A lone tryptophan, flanked by an isoleucine and a methionine, marked the site on the target, a ChrR-like cupin domain-containing protein from Pedobacter ginsenosidimutans. The binder was a nanobody, numbered here sequentially along its chain. Every structure and every verdict on binding was computed, not measured.

Target sequence: MKYQHIKPEDFIWMESEIGIQTARFSDFGVIMSVVRGKKGTTSKSHSHSEGSYIFIVSGKVKIDEFILEPGTAGACRPGAGHYQQTFLEDSEYIVCRSAKDSITLEEV

Starting nanobody: QVQLQESGGGLVQAGGSLRLSCAVSGSIGSSYNVGWYRQAPGKQREFVASIDFDGFKIYRDSVKGRFTISRDNAKNTVYLQMNSLKPEDTAVYYCNAKLYKRGRGPTKTDYWGQGTQVTVSS

In silico complex, binder last:
Amino acid sequence: MKYQHIKPEDFIWMESEIGIQTARFSDFGVIMSVVRGKKGTTSKSHSHSEGSYIFIVSGKVKIDEFILEPGTAGACRPGAGHYQQTFLEDSEYIVCRSAKDSITLEEV
Amino acid sequence: QVQLQESGGGLVQAGGSLRLSCAVSGSIGSSYNVGWYRQAPGKQREFVASIDFDGFKIYRDSVKGRFTISRDNAKNTVYLQMNSLKPEDTAVYYCNAKLYKRGRGPTKTDYWGQGTQVTVSS
Repeated sequence: MKYQHIKPEDFIWMESEIGIQTARFSDFGVIMSVVRGKKGTTSKSHSHSEGSYIFIVSGKVKIDEFILEPGTAGACRPGAGHYQQTFLEDSEYIVCRSAKDSITLEEV
Repeated sequence: QVQLQESGGGLVQAGGSLRLSCAVSGSIGSSYNVGWYRQAPGKQREFVASIDFDGFKIYRDSVKGRFTISRDNAKNTVYLQMNSLKPEDTAVYYCNAKLYKRGRGPTKTDYWGQGTQVTVSS
């Protein structure tokens, strides 16, 4: 099939951490994740071996000292170290990364 | 509803290997994530490795290269091959399943096994 799509009502979601839900689409050498977080949730600090791009769809997300609002695009360079995110509002964002990415969780 | 059964723990000398198994049963569907966590006495439970339904793997930094997570969907079983074991790996190992479901809701999607002891002697 040349073109495929899934409507939002057909997404399947997993609660990856308390207050954070993720829907994954992982074909074609690219992983696209739709992430939803509840206001007040802080995720665990982690890093990526590959680069990623993030786009804020709704809400307000703090990544380290930066506050990201809807329409903001961001990038995390390969090996850029660990970062932490906090959902300042109920928020949704999209993140895209290589299927070759590996995630390690900070020991500290 | 969903049940997880760990096996394969035991006593092993440093440098040795063990293979843990997590058998998943019940009304689980086809889309679920399985993770291994461990807890040593007096410490908080910590993430070790996970594998998603599409085969994507995540490892704790300290085990990457020594531990390998894999899954056999036909048997609904996830394995953790632990090589080059160190005394620091001594812990109770728990498997965890997180299920994907349509929509958002209060339905429980996070399930834990009872744990299996791994002891690595020097």

In the starting model, the nanobody's CDR3 lay along the target's Glu9 to Met14, including the tryptophan, Trp13. CDR2 and the neighbouring framework met the target's Arg24 and its C-terminal strand. Each step modified the best design so far and was judged against it.

The first step, L99M with R102N in CDR3, was predicted to impair binding. Leu99 had only grazed the target, but Arg102 had formed a salt bridge with target Asp10, which a short, neutral asparagine cannot reproduce. The variant had no reliable placement on the target, so this explanation remained an inference.

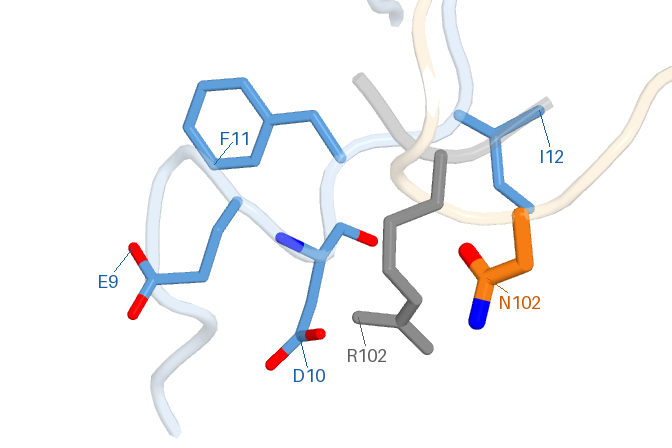
R102N near target Glu9 to Ile12, with the old side chain gray, the new one orange and target residues blue. Dashes in these pictures mark polar contacts in a single prediction; the text counts only contacts that most of the models share.

G103S with R104T, also in CDR3, scored below the starting design. Gly103 had brushed target Phe11 and Trp13, while Arg104 had rested against target Gln21 and the like-charged Arg36. Threonine removed that potential repulsion, yet no convincing complex emerged. Lost packing or reduced loop flexibility may have been responsible.

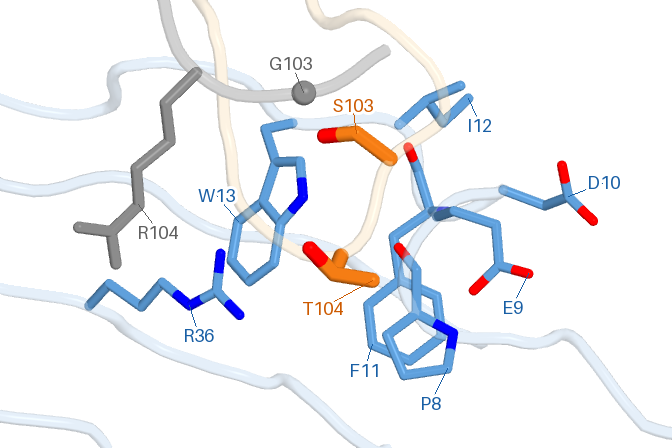
G103S and R104T, laid onto the earlier pose, near target Phe11, Trp13 and Arg36.

Pairing R104T with Y100R underperformed in silico too. Tyr100 of CDR3 had covered target Ile12, Trp13 and Met14, a hydrophobic stretch probably ill suited to a charged arginine. The variant's position was too uncertain to assign new contacts.

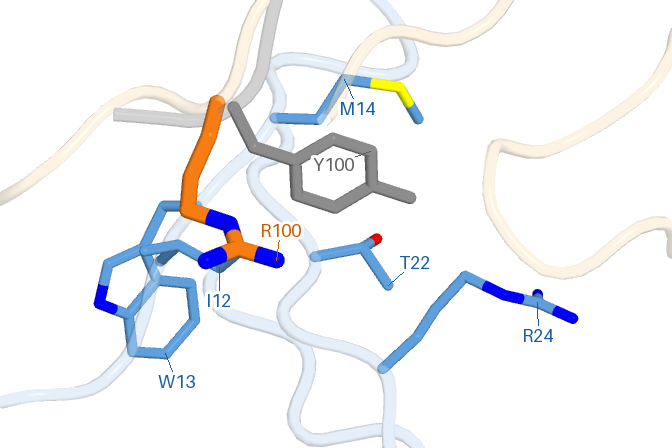
Y100R, laid onto the earlier pose, near target Ile12, Trp13 and Met14.

With D54S and K101W, predicted binding was weaker. Asp54 of CDR2 had made a salt bridge with target Arg24 and a hydrogen bond to target Ser26. Lys101 of CDR3 had bonded to target Trp13 through its backbone, which tryptophan could in principle also do. The lost charge was thus a plausible cause, though no dependable model supported it.

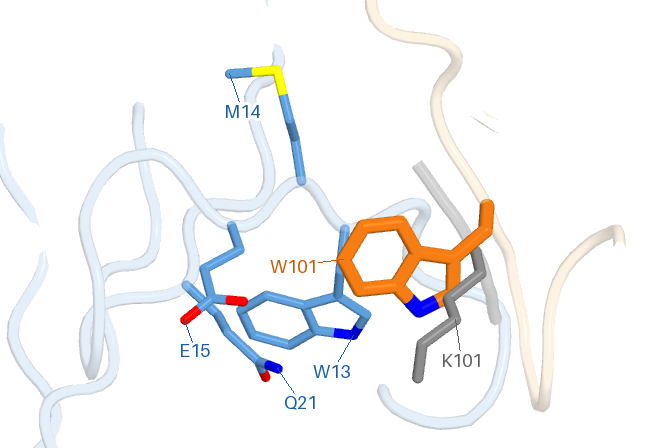
K101W near target Trp13, Met14, Glu15 and Gln21.

D52S with G103P was predicted to be damaging. Serine gave up the salt bridge from Asp52 of CDR2 to target Arg24 and offered little packing in return, while proline would have constrained the CDR3 backbone. Either could explain why the variant found no settled position.

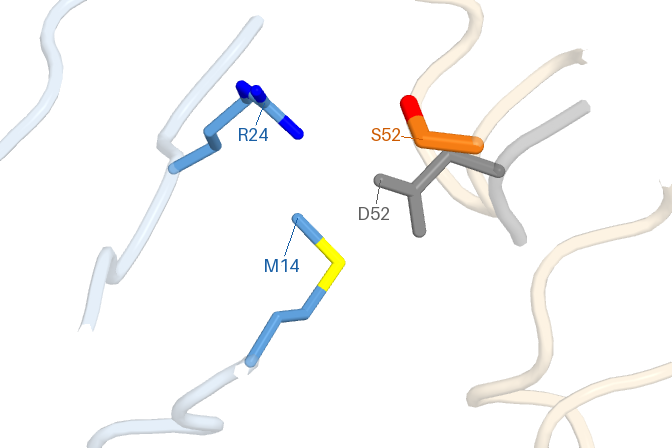
D52S near target Met14 and Arg24.

L99I with Y100F also scored below the starting design. Both changes were conservative, and phenylalanine kept the ring that had lain on target Ile12 to Met14, yet the complex could not be modelled reliably. The old contacts did not explain this.

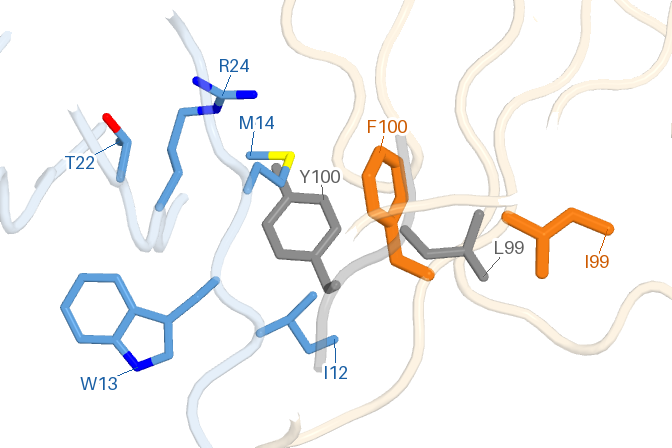
L99I and Y100F near target Ile12, Trp13 and Met14.

Y100V with R102Y was predicted to impair binding. Valine offered less surface to the target's hydrophobic stretch, and tyrosine had no charge to pair with target Asp10. With no trustworthy structure, the two losses could not be separated.

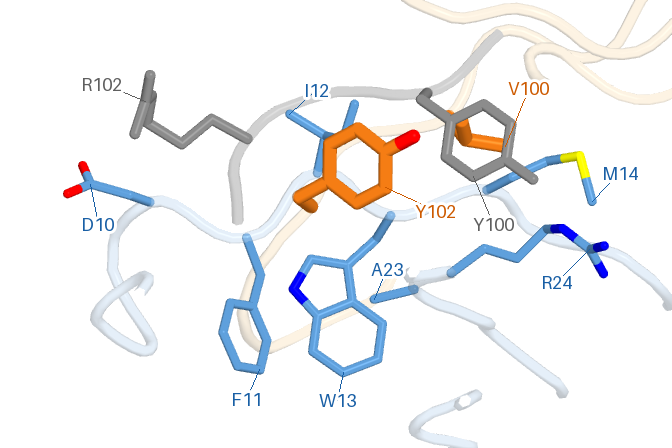
Y100V and R102Y, laid onto the earlier pose, near target Asp10 to Met14.

F56P with R102G underperformed in silico. Phe56 of CDR2 had nestled against target Arg24, Ile31, Asp101 and Ile103. Proline would reach less far and restrict the backbone, while glycine removed the side chain facing target Asp10. Where the variant sat was unresolved.

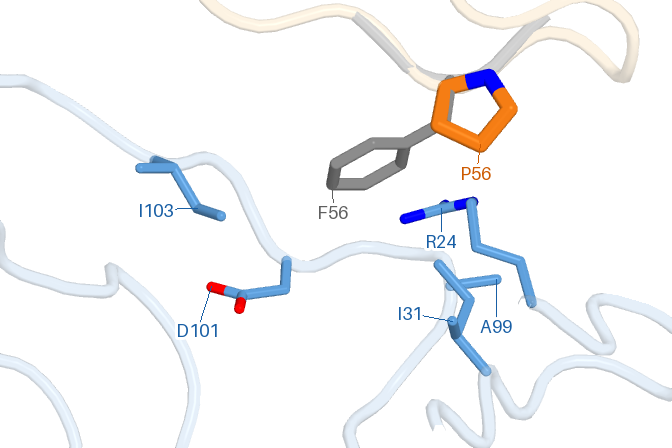
F56P, laid onto the earlier pose, near target Arg24, Ile31, Asp101 and Ile103.

For F56W with R102S, predicted binding was again weaker, and the placement doubtful. Tryptophan may have crowded the space between target Arg24 and Ile103, but the loss of the nanobody's Arg102 could equally have accounted for the result.

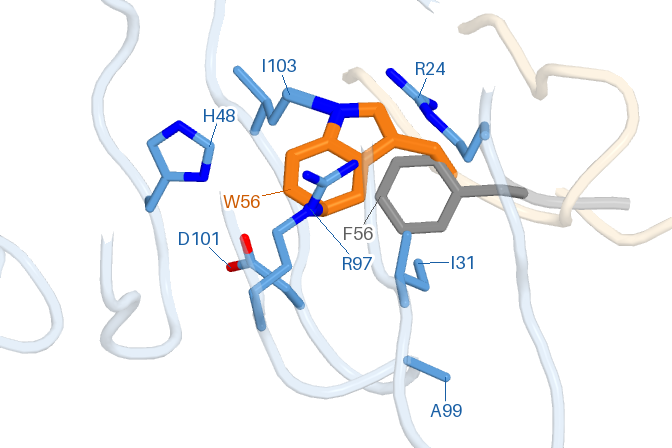
F56W near target Arg24, Ile31, Asp101 and Ile103.

D52F with F56Y scored below the starting design, which remained the best so far. The pair traded a salt bridge to target Arg24 for a nonpolar ring and added a hydroxyl near the hydrophobic target residues Ile31 and Ile103. No credible complex was available to show which mattered.

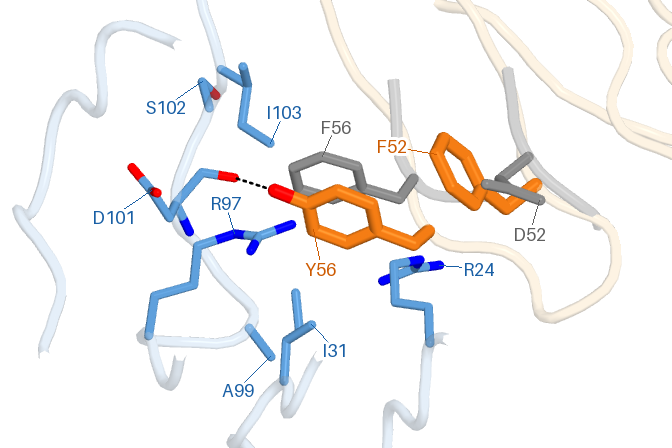
D52F and F56Y near target Arg24, Ile31 and Ile103.

K98L with K101E, in CDR3, was predicted to be damaging and left the binding mode undefined. Lys98 had leaned on target Met14, and Lys101 had contributed a backbone hydrogen bond. Making the loop less positive may have been unfavourable beside the target's acidic Glu9, Asp10 and Glu15.

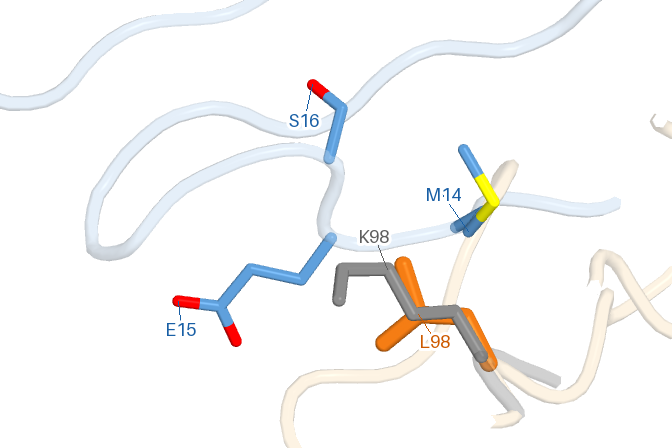
K98L, laid onto the earlier pose, near target Met14, Glu15 and Ser16.

F56L with R104H was predicted to improve binding, and both changes were carried forward. Leu56 kept the packing on target Arg24 and Ile103 while releasing Ile31 and Asp101. His104 only skimmed target Trp13 and Arg36, and the close approach of like charges was gone. Relief of repulsion could not be the whole account, since both variants with threonine there had fared worse.

The interface also shifted. The nanobody's Phe53 reached target Met14, its Arg102 reached Ile12, and its Gly103 formed a backbone hydrogen bond with Phe11. Meanwhile its Asn33 and Lys98 left target Met14, and its Asp54 lost the bond to Ser26. Neither change could be credited alone.

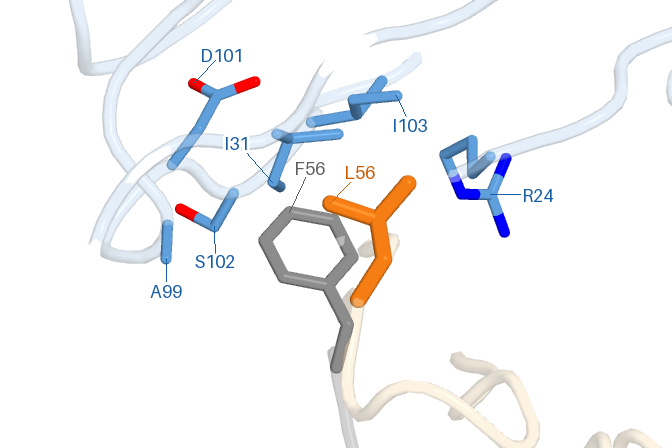
F56L near target Arg24, Ile31, Asp101 and Ile103.

With Y100L and H104Q, predicted binding was far weaker, and the complex lost its defined arrangement. In the best design so far, Tyr100 had rested on target Met14 and His104 had made only glancing contacts. Both rings may have helped shape CDR3, although such sparse contacts hardly explained so large a drop.

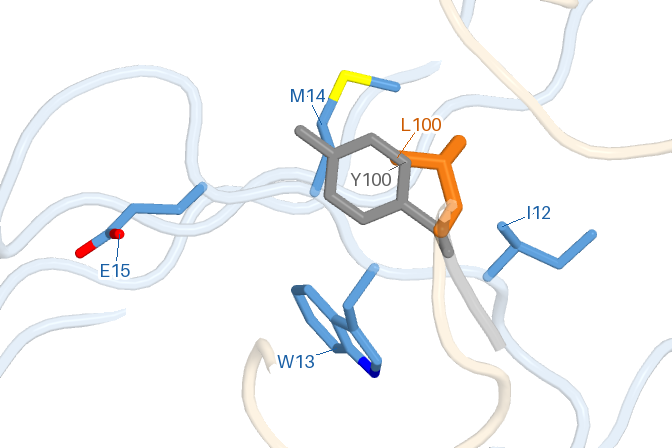
Y100L near target Ile12 to Glu15.

S31P with D52Y outperformed the best design so far in silico and replaced it. In CDR1, Pro31 lay on target Ile12 as serine had, perhaps stiffening the loop. Tyr52 surrendered the salt bridge but stayed against target Arg24 and extended to Met14. A negative charge was therefore dispensable here, and broader packing may have compensated. Phenylalanine had underperformed at this position, but in another background and with another accompanying change.

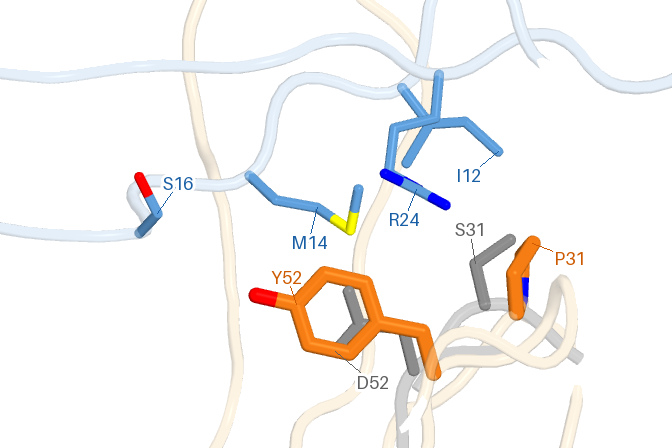
S31P and D52Y near target Ile12, Met14 and Arg24.

P31K with R102K scored far below the best design so far. Lys31 still touched target Ile12, but Lys102 made only faint contact where arginine had packed on target Asp10 and Ile12. The nanobody's Phe53 came away from target Ile12 and Met14, and its Pro106 from Trp13. New contacts from its Tyr100 and Lys101 to target Trp13, and from its Asp54 to Ser26, did not compensate. Positive charge alone seemed insufficient at position 102, though losing the proline may also have mattered.

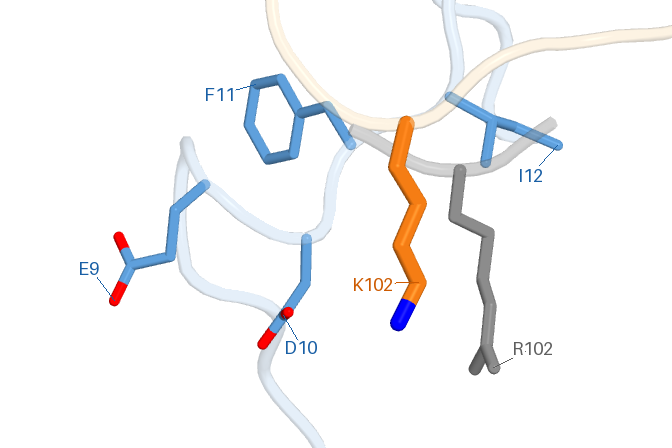
R102K near target Glu9 to Ile12.

I58M with Y59F, in CDR2, was predicted to impair binding. Met58 packed on target Ile103 and Leu105 as isoleucine had, and Phe59 kept the backbone hydrogen bonds to those same residues. The unchanged contacts gave no explanation, although isoleucine generally favours strand geometry more than methionine does.

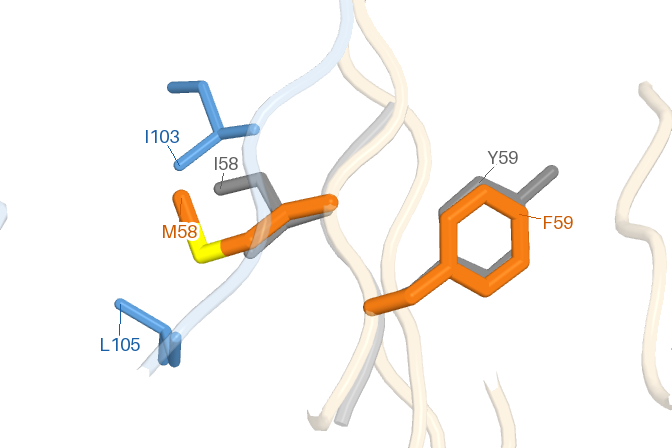
I58M and Y59F near target Ile103 and Leu105.

Y59I with K108Y was predicted to be highly advantageous, and both changes were kept. Ile59 preserved the backbone pairing with target Ile103 and Leu105, while position 108 in CDR3 made no lasting target contact before or after. The gains appeared at target Glu17, which now packed against the nanobody's Phe47 and accepted hydrogen bonds from its Ser50 and Tyr52. The nanobody's Ile58 lost its packing on target Leu105, and its Asp61 that on Glu107. The benefit was probably indirect, perhaps through a β-branched residue steadying the paired strand, but neither change was tested alone.

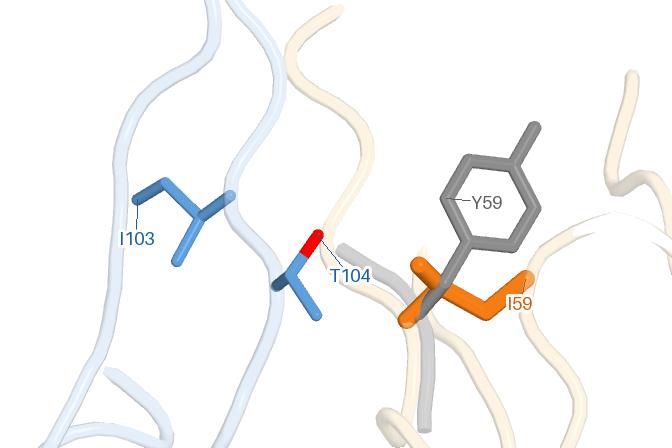
Y59I near target Ile103 and Thr104.

This design was the best overall. Carrying S31P, D52Y, F56L, Y59I, R104H and K108Y, it far outperformed the starting nanobody in silico and had a confidently modelled interface.

Final nanobody: QVQLQESGGGLVQAGGSLRLSCAVSGSIGSPYNVGWYRQAPGKQREFVASIYFDGLKIIRDSVKGRFTISRDNAKNTVYLQMNSLKPEDTAVYYCNAKLYKRGHGPTYTDYWGQGTQVTVSS

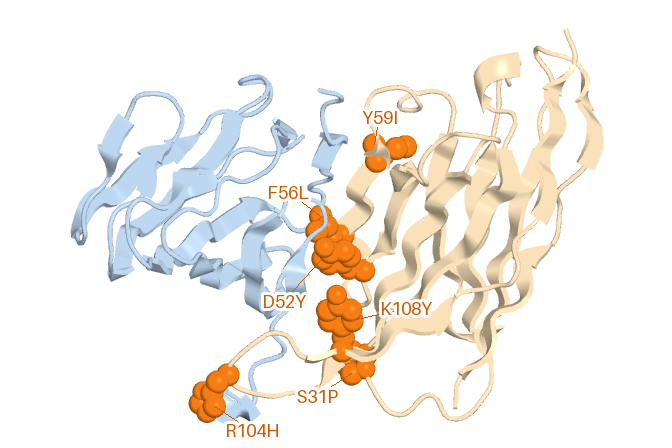
The final complex, with the target pale blue, the nanobody pale orange and the changed side chains as orange spheres.

The predictions favoured a binder that covered the target's Ile12, Trp13 and Met14 with ring-shaped side chains, here Pro31, Tyr52, Phe53, Tyr100 and Pro106. They also favoured backbone pairing at both ends of the site, from binder Gly103 to target Glu9 and Phe11, and from binder Lys57, Ile59 and Asp61 to target Ile103 and Leu105. A moderately sized hydrophobic residue, binder Leu56, suited the space between target Arg24 and Ile103.

The target's charged residues were best met by specific binder partners: Asp54 for Arg24, Arg60 for Glu107, the hydroxyls of Ser50 and Tyr52 for Glu17, and Arg102 beside Asp10. Near target Arg36, the best model held a histidine rather than an arginine. The predictions argued against replacing the binder's Tyr100, Arg102 or Gly103, even conservatively, since every variant that did so underperformed. All changes came in pairs, however, so these preferences were firmer for the combinations than for any single residue.